# Side-chain changes in a nanobody designed against a 2'-5' RNA ligase

The target is a 2'-5' RNA ligase from Lentisphaerota: MEELIESPAYIVLDIPSPMAEWIKLVRQRFDEERSRLPAEITLTGSCGTGLISKGQSLREISALLDEAVKKIEPFSAEFGDVQRFENTDIYFLDVKDPEPFRNAHRIISESGIRFEPSPYPYRPHCTLKLRKPPKSVEEFFELFFLQAPKEPFTLNLLSVYSLPGPDSCELLYKSELGRS

The starting binder is a 126-residue nanobody: EVQLQASGGGLVQAGGSLRLSCAASGRISDNYIMAWFRQAPGKEREFVTAIRWGSGKTSYTDSVKGRFTISRDNAKNTVYLEMNSLKPEDTAVYYCATDKLSLRGAASLVARFKYWGQGTQVTVSS

A model of the two together, with the target as the first chain:
Amino acid sequence: MEELIESPAYIVLDIPSPMAEWIKLVRQRFDEERSRLPAEITLTGSCGTGLISKGQSLREISALLDEAVKKIEPFSAEFGDVQRFENTDIYFLDVKDPEPFRNAHRIISESGIRFEPSPYPYRPHCTLKLRKPPKSVEEFFELFFLQAPKEPFTLNLLSVYSLPGPDSCELLYKSELGRS
Amino acid sequence: EVQLQASGGGLVQAGGSLRLSCAASGRISDNYIMAWFRQAPGKEREFVTAIRWGSGKTSYTDSVKGRFTISRDNAKNTVYLEMNSLKPEDTAVYYCATDKLSLRGAASLVARFKYWGQGTQVTVSS
């Protein structure tokens, strides 16, 4: 009997050190509840290609993912500005050049893994604050006009997470981007 | 060192429009925020709108969103505030200010800005 994915699951690119630590420090200041979650950039789930459809085995997903990532070379990235999704309390960092992310997103979407649809176009991003508005005009201003370090970082790891509850996530599988 | 000159205030009837200007005498680097604040009689100075000089990223307080537009002209070292659909509650002295923001706390947003222009009076009559 194969183990099936029964919780919501999604795929991300891992943000490396030292940028990951900077993200967590920002979250400690503006959204402490998220400060313990992984620092990552979305590939599926919230936009573009949606969550991994239930009823698929982790073994099958992992095999398809390992094959797909051979087509995705590690790439350099830089963050852009903090943005807010309109009519929400969701604040995130854009990426400066979305094209390598769009390429990775397309390859994963075409991997053979089954995904739920999403009504939102794909927008690579790193979430900083979720669910609660800033406590004051001062906090809003500091967050909204925050600038990430300009140092580029290399993306070479992809992770599958599940969300068994609203404030937790569980790492299911990790795959390294690379050449065949 | 930056010196700011605000201008363009005046008397206008409700529903009218005004355009304020804030000219900077010194070079504004791309990471500076240019902002407008206002102070009505008997009230504290409050944030109205801001623009990041380099990127043009903007923010507006809720009460002016959709009615006011901030913009910049790099060639003239000037920030503009286009005010439309003016209401009597917009009556105030309007100040421009600039600073480079950091992840350091401050007691208030006003205290965070280092450089201030002199105010320009906007009066909206009913």

The target site combines a helical surface rich in hydrophobic residues, including Phe30, Phe141, Phe144 and Phe145, with the acidic Glu138 and Glu142. Asp81 lies on a strand, and Leu146, Gln147 and Lys150 lie in a loop.

Every structure and outcome here is computed, and none is a laboratory measurement. Numbering is sequential along each chain and follows no antibody scheme. Each round alters the binding loops (CDR1 to CDR3) of the template, the best nanobody so far. The first template is the starting design, which has no reliable placement on the target.

## Round 1: leucine 101 to tryptophan, serine 108 to tyrosine

These two CDR3 changes rank worse than the template. Both add aromatic surface, but neither design is placed reliably, so contacts cannot explain the result.

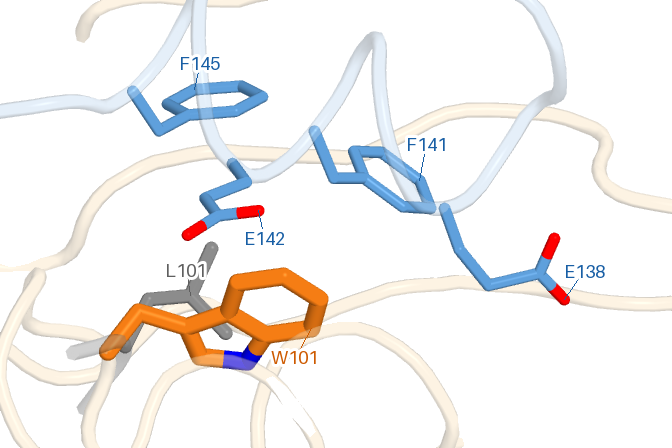
Leucine 101 to tryptophan is shown with the old side chain gray, the new one orange, and target Glu138, Phe141, Glu142 and Phe145 blue. Each close-up shows one of several predicted models, with close polar atoms joined by dashes; a bond that most other predictions lack is treated as absent in the text.

## Round 2: arginine 52 to threonine, lysine 57 to isoleucine, arginine 104 to glutamine

The variant is inferior by the score. It loses two positive charges in CDR2 and one in CDR3. That may be unhelpful at a site with several acidic residues, although no dependable pose supports the inference.

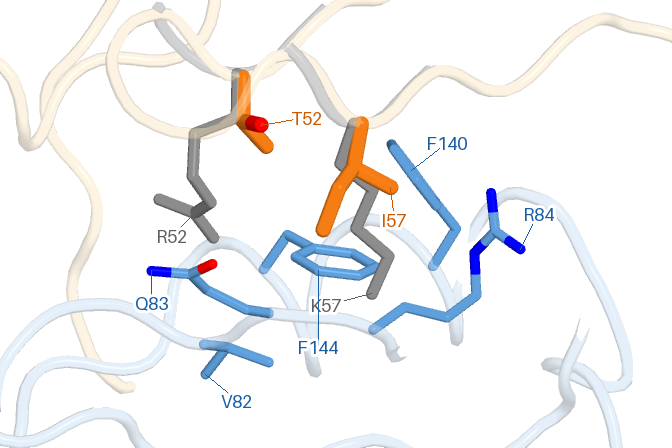
Lysine 57 to isoleucine and arginine 52 to threonine appear with target Val82, Gln83 and Phe144, the old binder overlaid on the new pose.

## Round 3: serine 59 to tyrosine, phenylalanine 113 to valine

This pair is predicted to bind worse, and the starting design remains the template. CDR2 gains an aromatic ring while CDR3 loses one. The placement is still uncertain, leaving the cause unresolved.

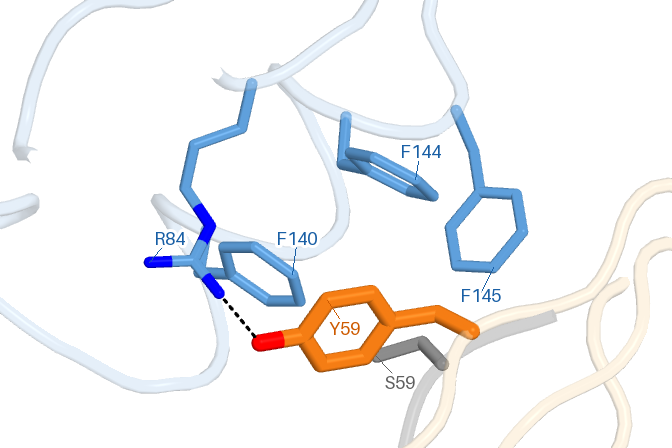
Serine 59 to tyrosine is shown with target Arg84, Phe140, Phe144 and Phe145.

## Round 4: arginine 112 to leucine

This single CDR3 change ranks better and enters the template. The nanobody now adopts a credible pose, with its Leu112 against target Phe141 and Glu142. A nonpolar side chain probably suits the phenylalanine ring better than a long, charged arginine does, even with a glutamate nearby.

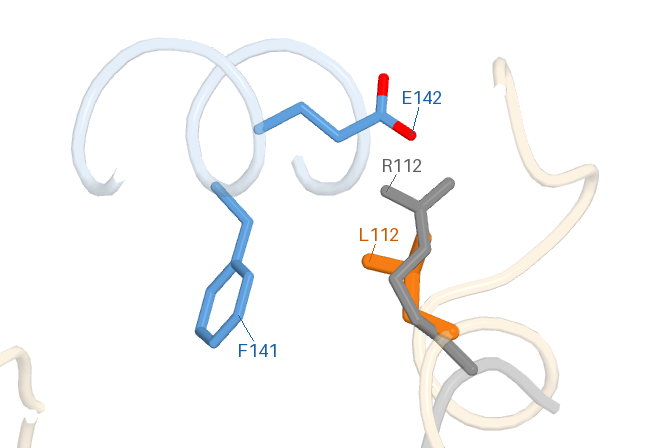
Arginine 112 to leucine is shown with target Phe141 and Glu142.

## Round 5: alanine 106 to valine, leucine 109 to valine, leucine 112 to lysine

Together these CDR3 changes are far inferior by the score. In the template, Ala106 grazes target Glu138 and Glu142, while Leu109 rests on target Val137, Glu138 and Phe141 and forms a backbone hydrogen bond to Glu138. The variant has no reliable pose. Shortening residue 109 and restoring a charge at 112 may both weaken the cover over target Phe141.

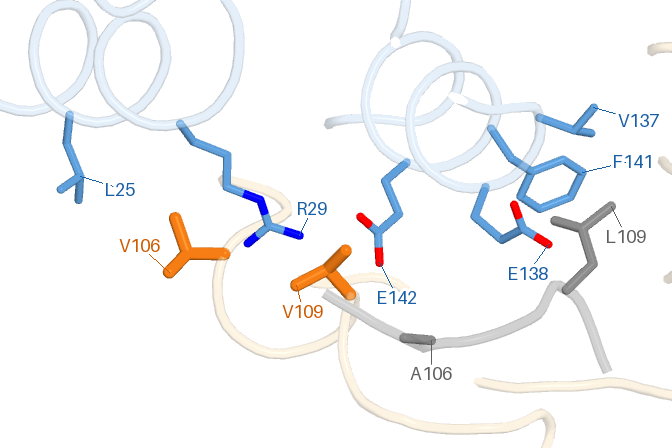
Leucine 109 to valine and alanine 106 to valine are overlaid on the template pose, with target Val137, Glu138, Phe141 and Glu142.

## Round 6: asparagine 31 to aspartate, leucine 101 to isoleucine

The variant is predicted to bind better, and both changes are kept. In CDR3, Leu101 contacts target Phe141, whereas Ile101, branched closer to the backbone, also reaches Glu142. In CDR1, Asn31 brushes target Gln147, and Asp31 adds a light contact with the oppositely charged target Lys150. Elsewhere, binder Arg52 gains a salt bridge to target Asp81. Either change could be responsible for the improvement.

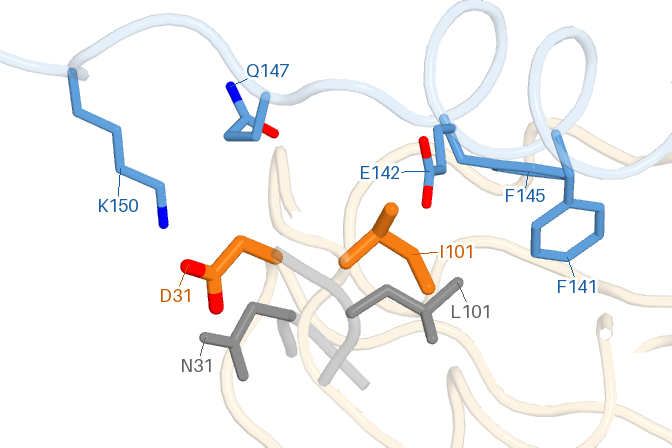
Leucine 101 to isoleucine and asparagine 31 to aspartate appear with target Phe141, Glu142, Gln147 and Lys150.

## Round 7: serine 59 to aspartate, leucine 112 to lysine, phenylalanine 113 to tyrosine

This combination ranks far worse. The template sets Ser59 against target Phe144 and Phe145, and both Leu112 and Phe113 against target Phe141. Each change brings a charge or a hydroxyl to this aromatic surface. Burying such groups costs them their contact with water, which may explain why the pose becomes uncertain.

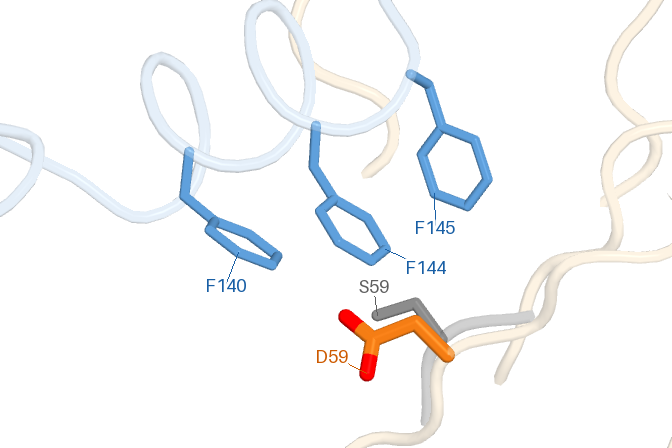
Serine 59 to aspartate is overlaid on the template pose, with target Phe140, Phe144 and Phe145.

## Round 8: alanine 107 to threonine

Predicted binding is far worse after this one CDR3 change. Binder Ala107 only skims target Glu138, yet the Thr107 variant cannot be placed with confidence. A branched side chain might disturb the loop in this template, but so marginal a contact does not explain the loss.

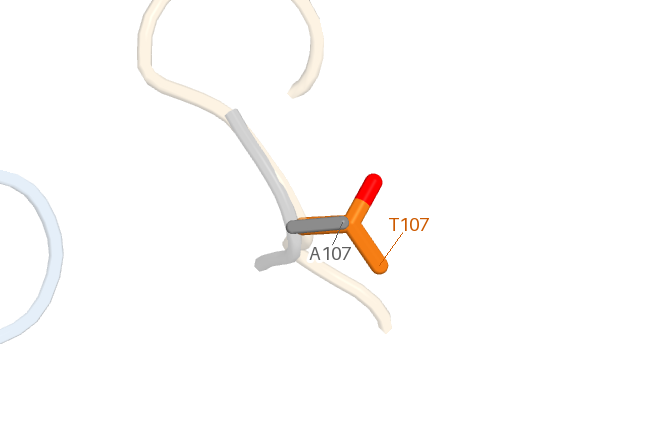
Alanine 107 to threonine is overlaid on the template pose, with no target residue close enough to draw.

## Round 9: lysine 100 to isoleucine, isoleucine 101 to leucine, alanine 107 to serine

By the score, this CDR3 variant is far inferior. Template Lys100 has no consistent target contact and Ala107 very little, while Ile101 lies against target Phe141 and Glu142. The defined pose disappears. Leu101 is compatible with a pose in round 4, so its return is unlikely to be the whole cause.

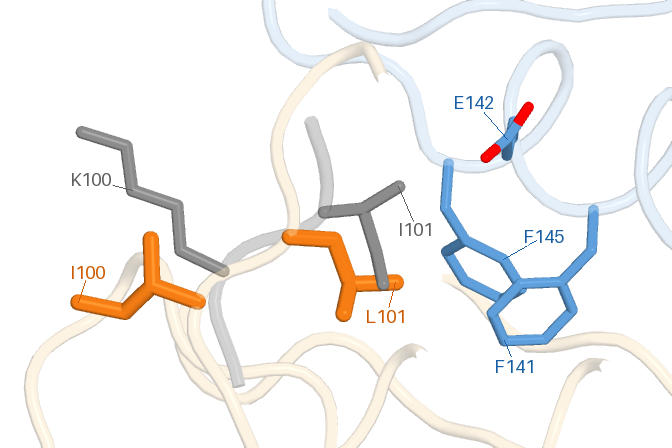
Isoleucine 101 to leucine and lysine 100 to isoleucine appear with target Phe141, Glu142 and Phe145.

## Round 10: isoleucine 33 to leucine, lysine 57 to glutamate, leucine 103 to proline

With one change in each loop, the design ranks far worse. Template Ile33 contacts target Phe141 and Phe145, and Leu103 contacts target Phe30 and Leu146. Binder Lys57 lies along target Asp81, Phe144 and Phe145, hydrogen bonding to the backbone of Val82 and Phe144. The variant lacks a trustworthy pose, perhaps because its Glu57 repels target Asp81 or its Pro103 distorts CDR3.

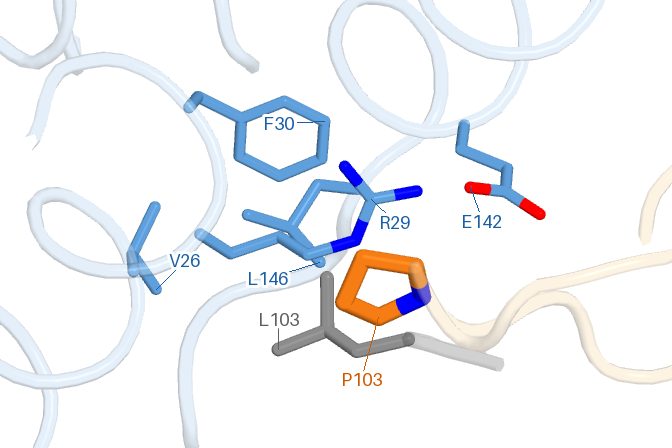
Leucine 103 to proline is overlaid on the template pose, with target Val26, Arg29, Phe30 and Leu146.

## Round 11: serine 59 to valine, isoleucine 101 to valine, serine 108 to isoleucine

The variant is predicted to bind far worse. Template Ser59 meets target Phe144 and Phe145, Ile101 meets target Phe141 and Glu142, and Ser108 just reaches target Glu138. No reliable placement survives. Valine may be too bulky at 59 or too short at 101, and isoleucine may be a poor neighbour for the glutamate.

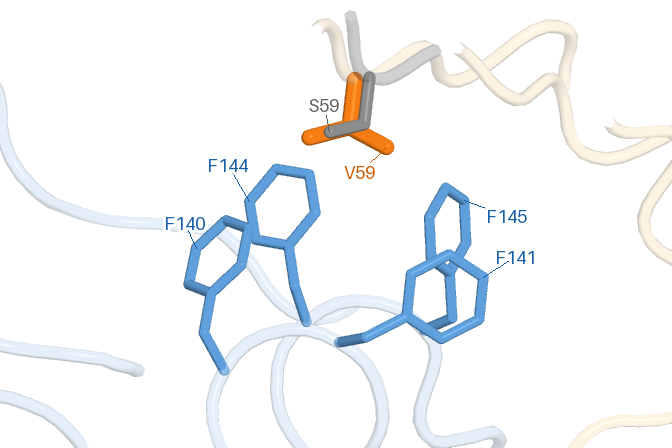
Serine 59 to valine is shown with target Phe140, Phe141, Phe144 and Phe145.

## Round 12: lysine 100 to threonine, serine 102 to tyrosine, leucine 112 to methionine

These CDR3 changes are superior by the score and are carried forward. Binder Thr100 and Tyr102 both lie against target Gln147, whereas Lys100 has no steady partner and Ser102 only grazes target Glu142. Binder Met112, nonpolar like leucine, retains target Phe141 and exchanges Glu142 for Glu138.

Unchanged residues respond as well. Binder Ile101 gains contact with target Phe145 and a backbone-to-backbone hydrogen bond with Gln147, and binder Asp31 forms a salt bridge with target Lys150. Together these gains appear to outweigh a lost hydrogen bond from the backbone of binder Ala106 to target Glu142.

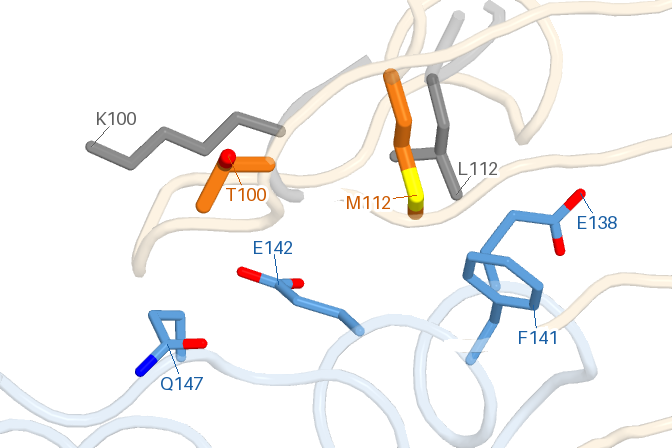
Leucine 112 to methionine and lysine 100 to threonine appear with target Glu138, Phe141, Glu142 and Gln147.

## Round 13: tyrosine 102 to glutamate, leucine 109 to proline

This CDR3 pair ranks far worse. The template has Tyr102 on target Gln147 and Leu109 on target Glu138 and Phe141, while the variant has no dependable pose. Glutamate replaces a broad ring with a charge, and proline shrinks the side chain and constrains the backbone. Either could disrupt the packing.

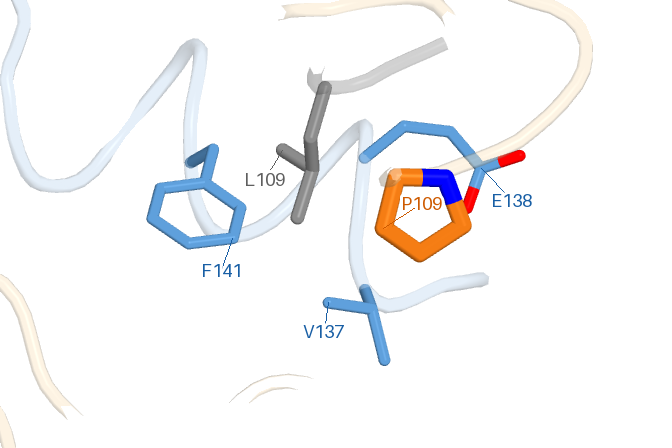
Leucine 109 to proline is shown with target Val137, Glu138 and Phe141.

## Round 14: alanine 50 to tryptophan

This CDR2 change alone makes the design far inferior by the score. Binder Ala50 already fits against target Phe141 and Phe145, and with Trp50 the placement becomes unreliable. The space probably accommodates a methyl group but not an indole ring.

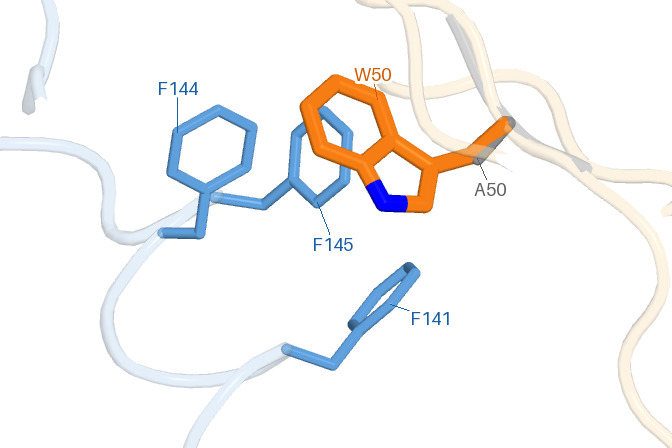
Alanine 50 to tryptophan is overlaid on the template pose, with target Phe141, Phe144 and Phe145.

## Round 15: tyrosine 32 to glutamate, alanine 107 to threonine, lysine 114 to aspartate

The combination is predicted to bind better and is retained. Binder positions 32 (CDR1) and 114 (CDR3) make no consistent target contact before or after, and position 107 goes from none to a faint contact with target Glu138. These contacts do not explain the gain. Thr107 ranks far worse on its own in round 8, so its effect seems to depend on the surrounding sequence.

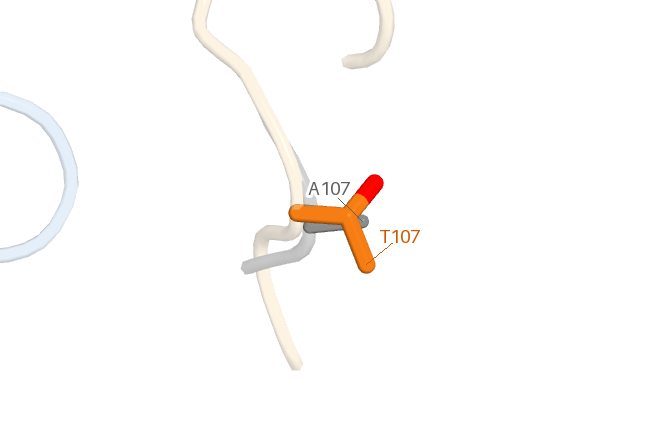
Alanine 107 to threonine is shown, with no target residue close enough to draw.

## The final design

The round 15 design is the best overall. It ranks far better than the start, and its predicted interface is moderately confident.

Its sequence is: EVQLQASGGGLVQAGGSLRLSCAASGRISDDEIMAWFRQAPGKEREFVTAIRWGSGKTSYTDSVKGRFTISRDNAKNTVYLEMNSLKPEDTAVYYCATDTIYLRGATSLVAMFDYWGQGTQVTVSS

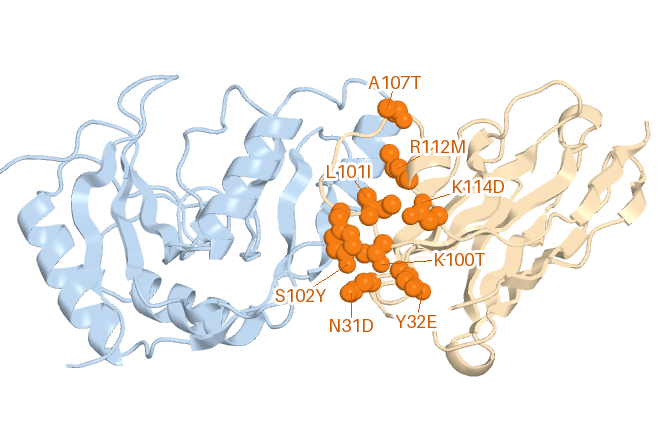
The whole final complex shows the target in pale blue, the binder in pale orange, and side chains that differ from the start as orange spheres.

## What this target wants from a binder

The predictions favor a close-fitting nonpolar cover over target Phe141 and Phe145. Binder Ile33, Ala50, Ile101, Leu109, Met112, Phe113 and the framework residue Phe47 supply it, while Leu103 fills the patch around target Phe30 and Leu146. Single changes give the clearest support to a nonpolar residue at binder position 112 and a small one at 50. Serine also appears preferable at 59, although its replacements are tested only alongside other changes.

Around this core, the models favor complementary polar groups: binder Arg52, Ser55 and Lys57 at target Asp81, and binder Asp31 at target Lys150. Target Gln147 is held by binder Thr100, Tyr102 and the Ile101 backbone.

The predictions argue against bulk at binder position 50. Less directly, because the evidence comes from combined changes, they also disfavor charge at 59 or 112, an acidic residue at 57, and proline at 103 or 109.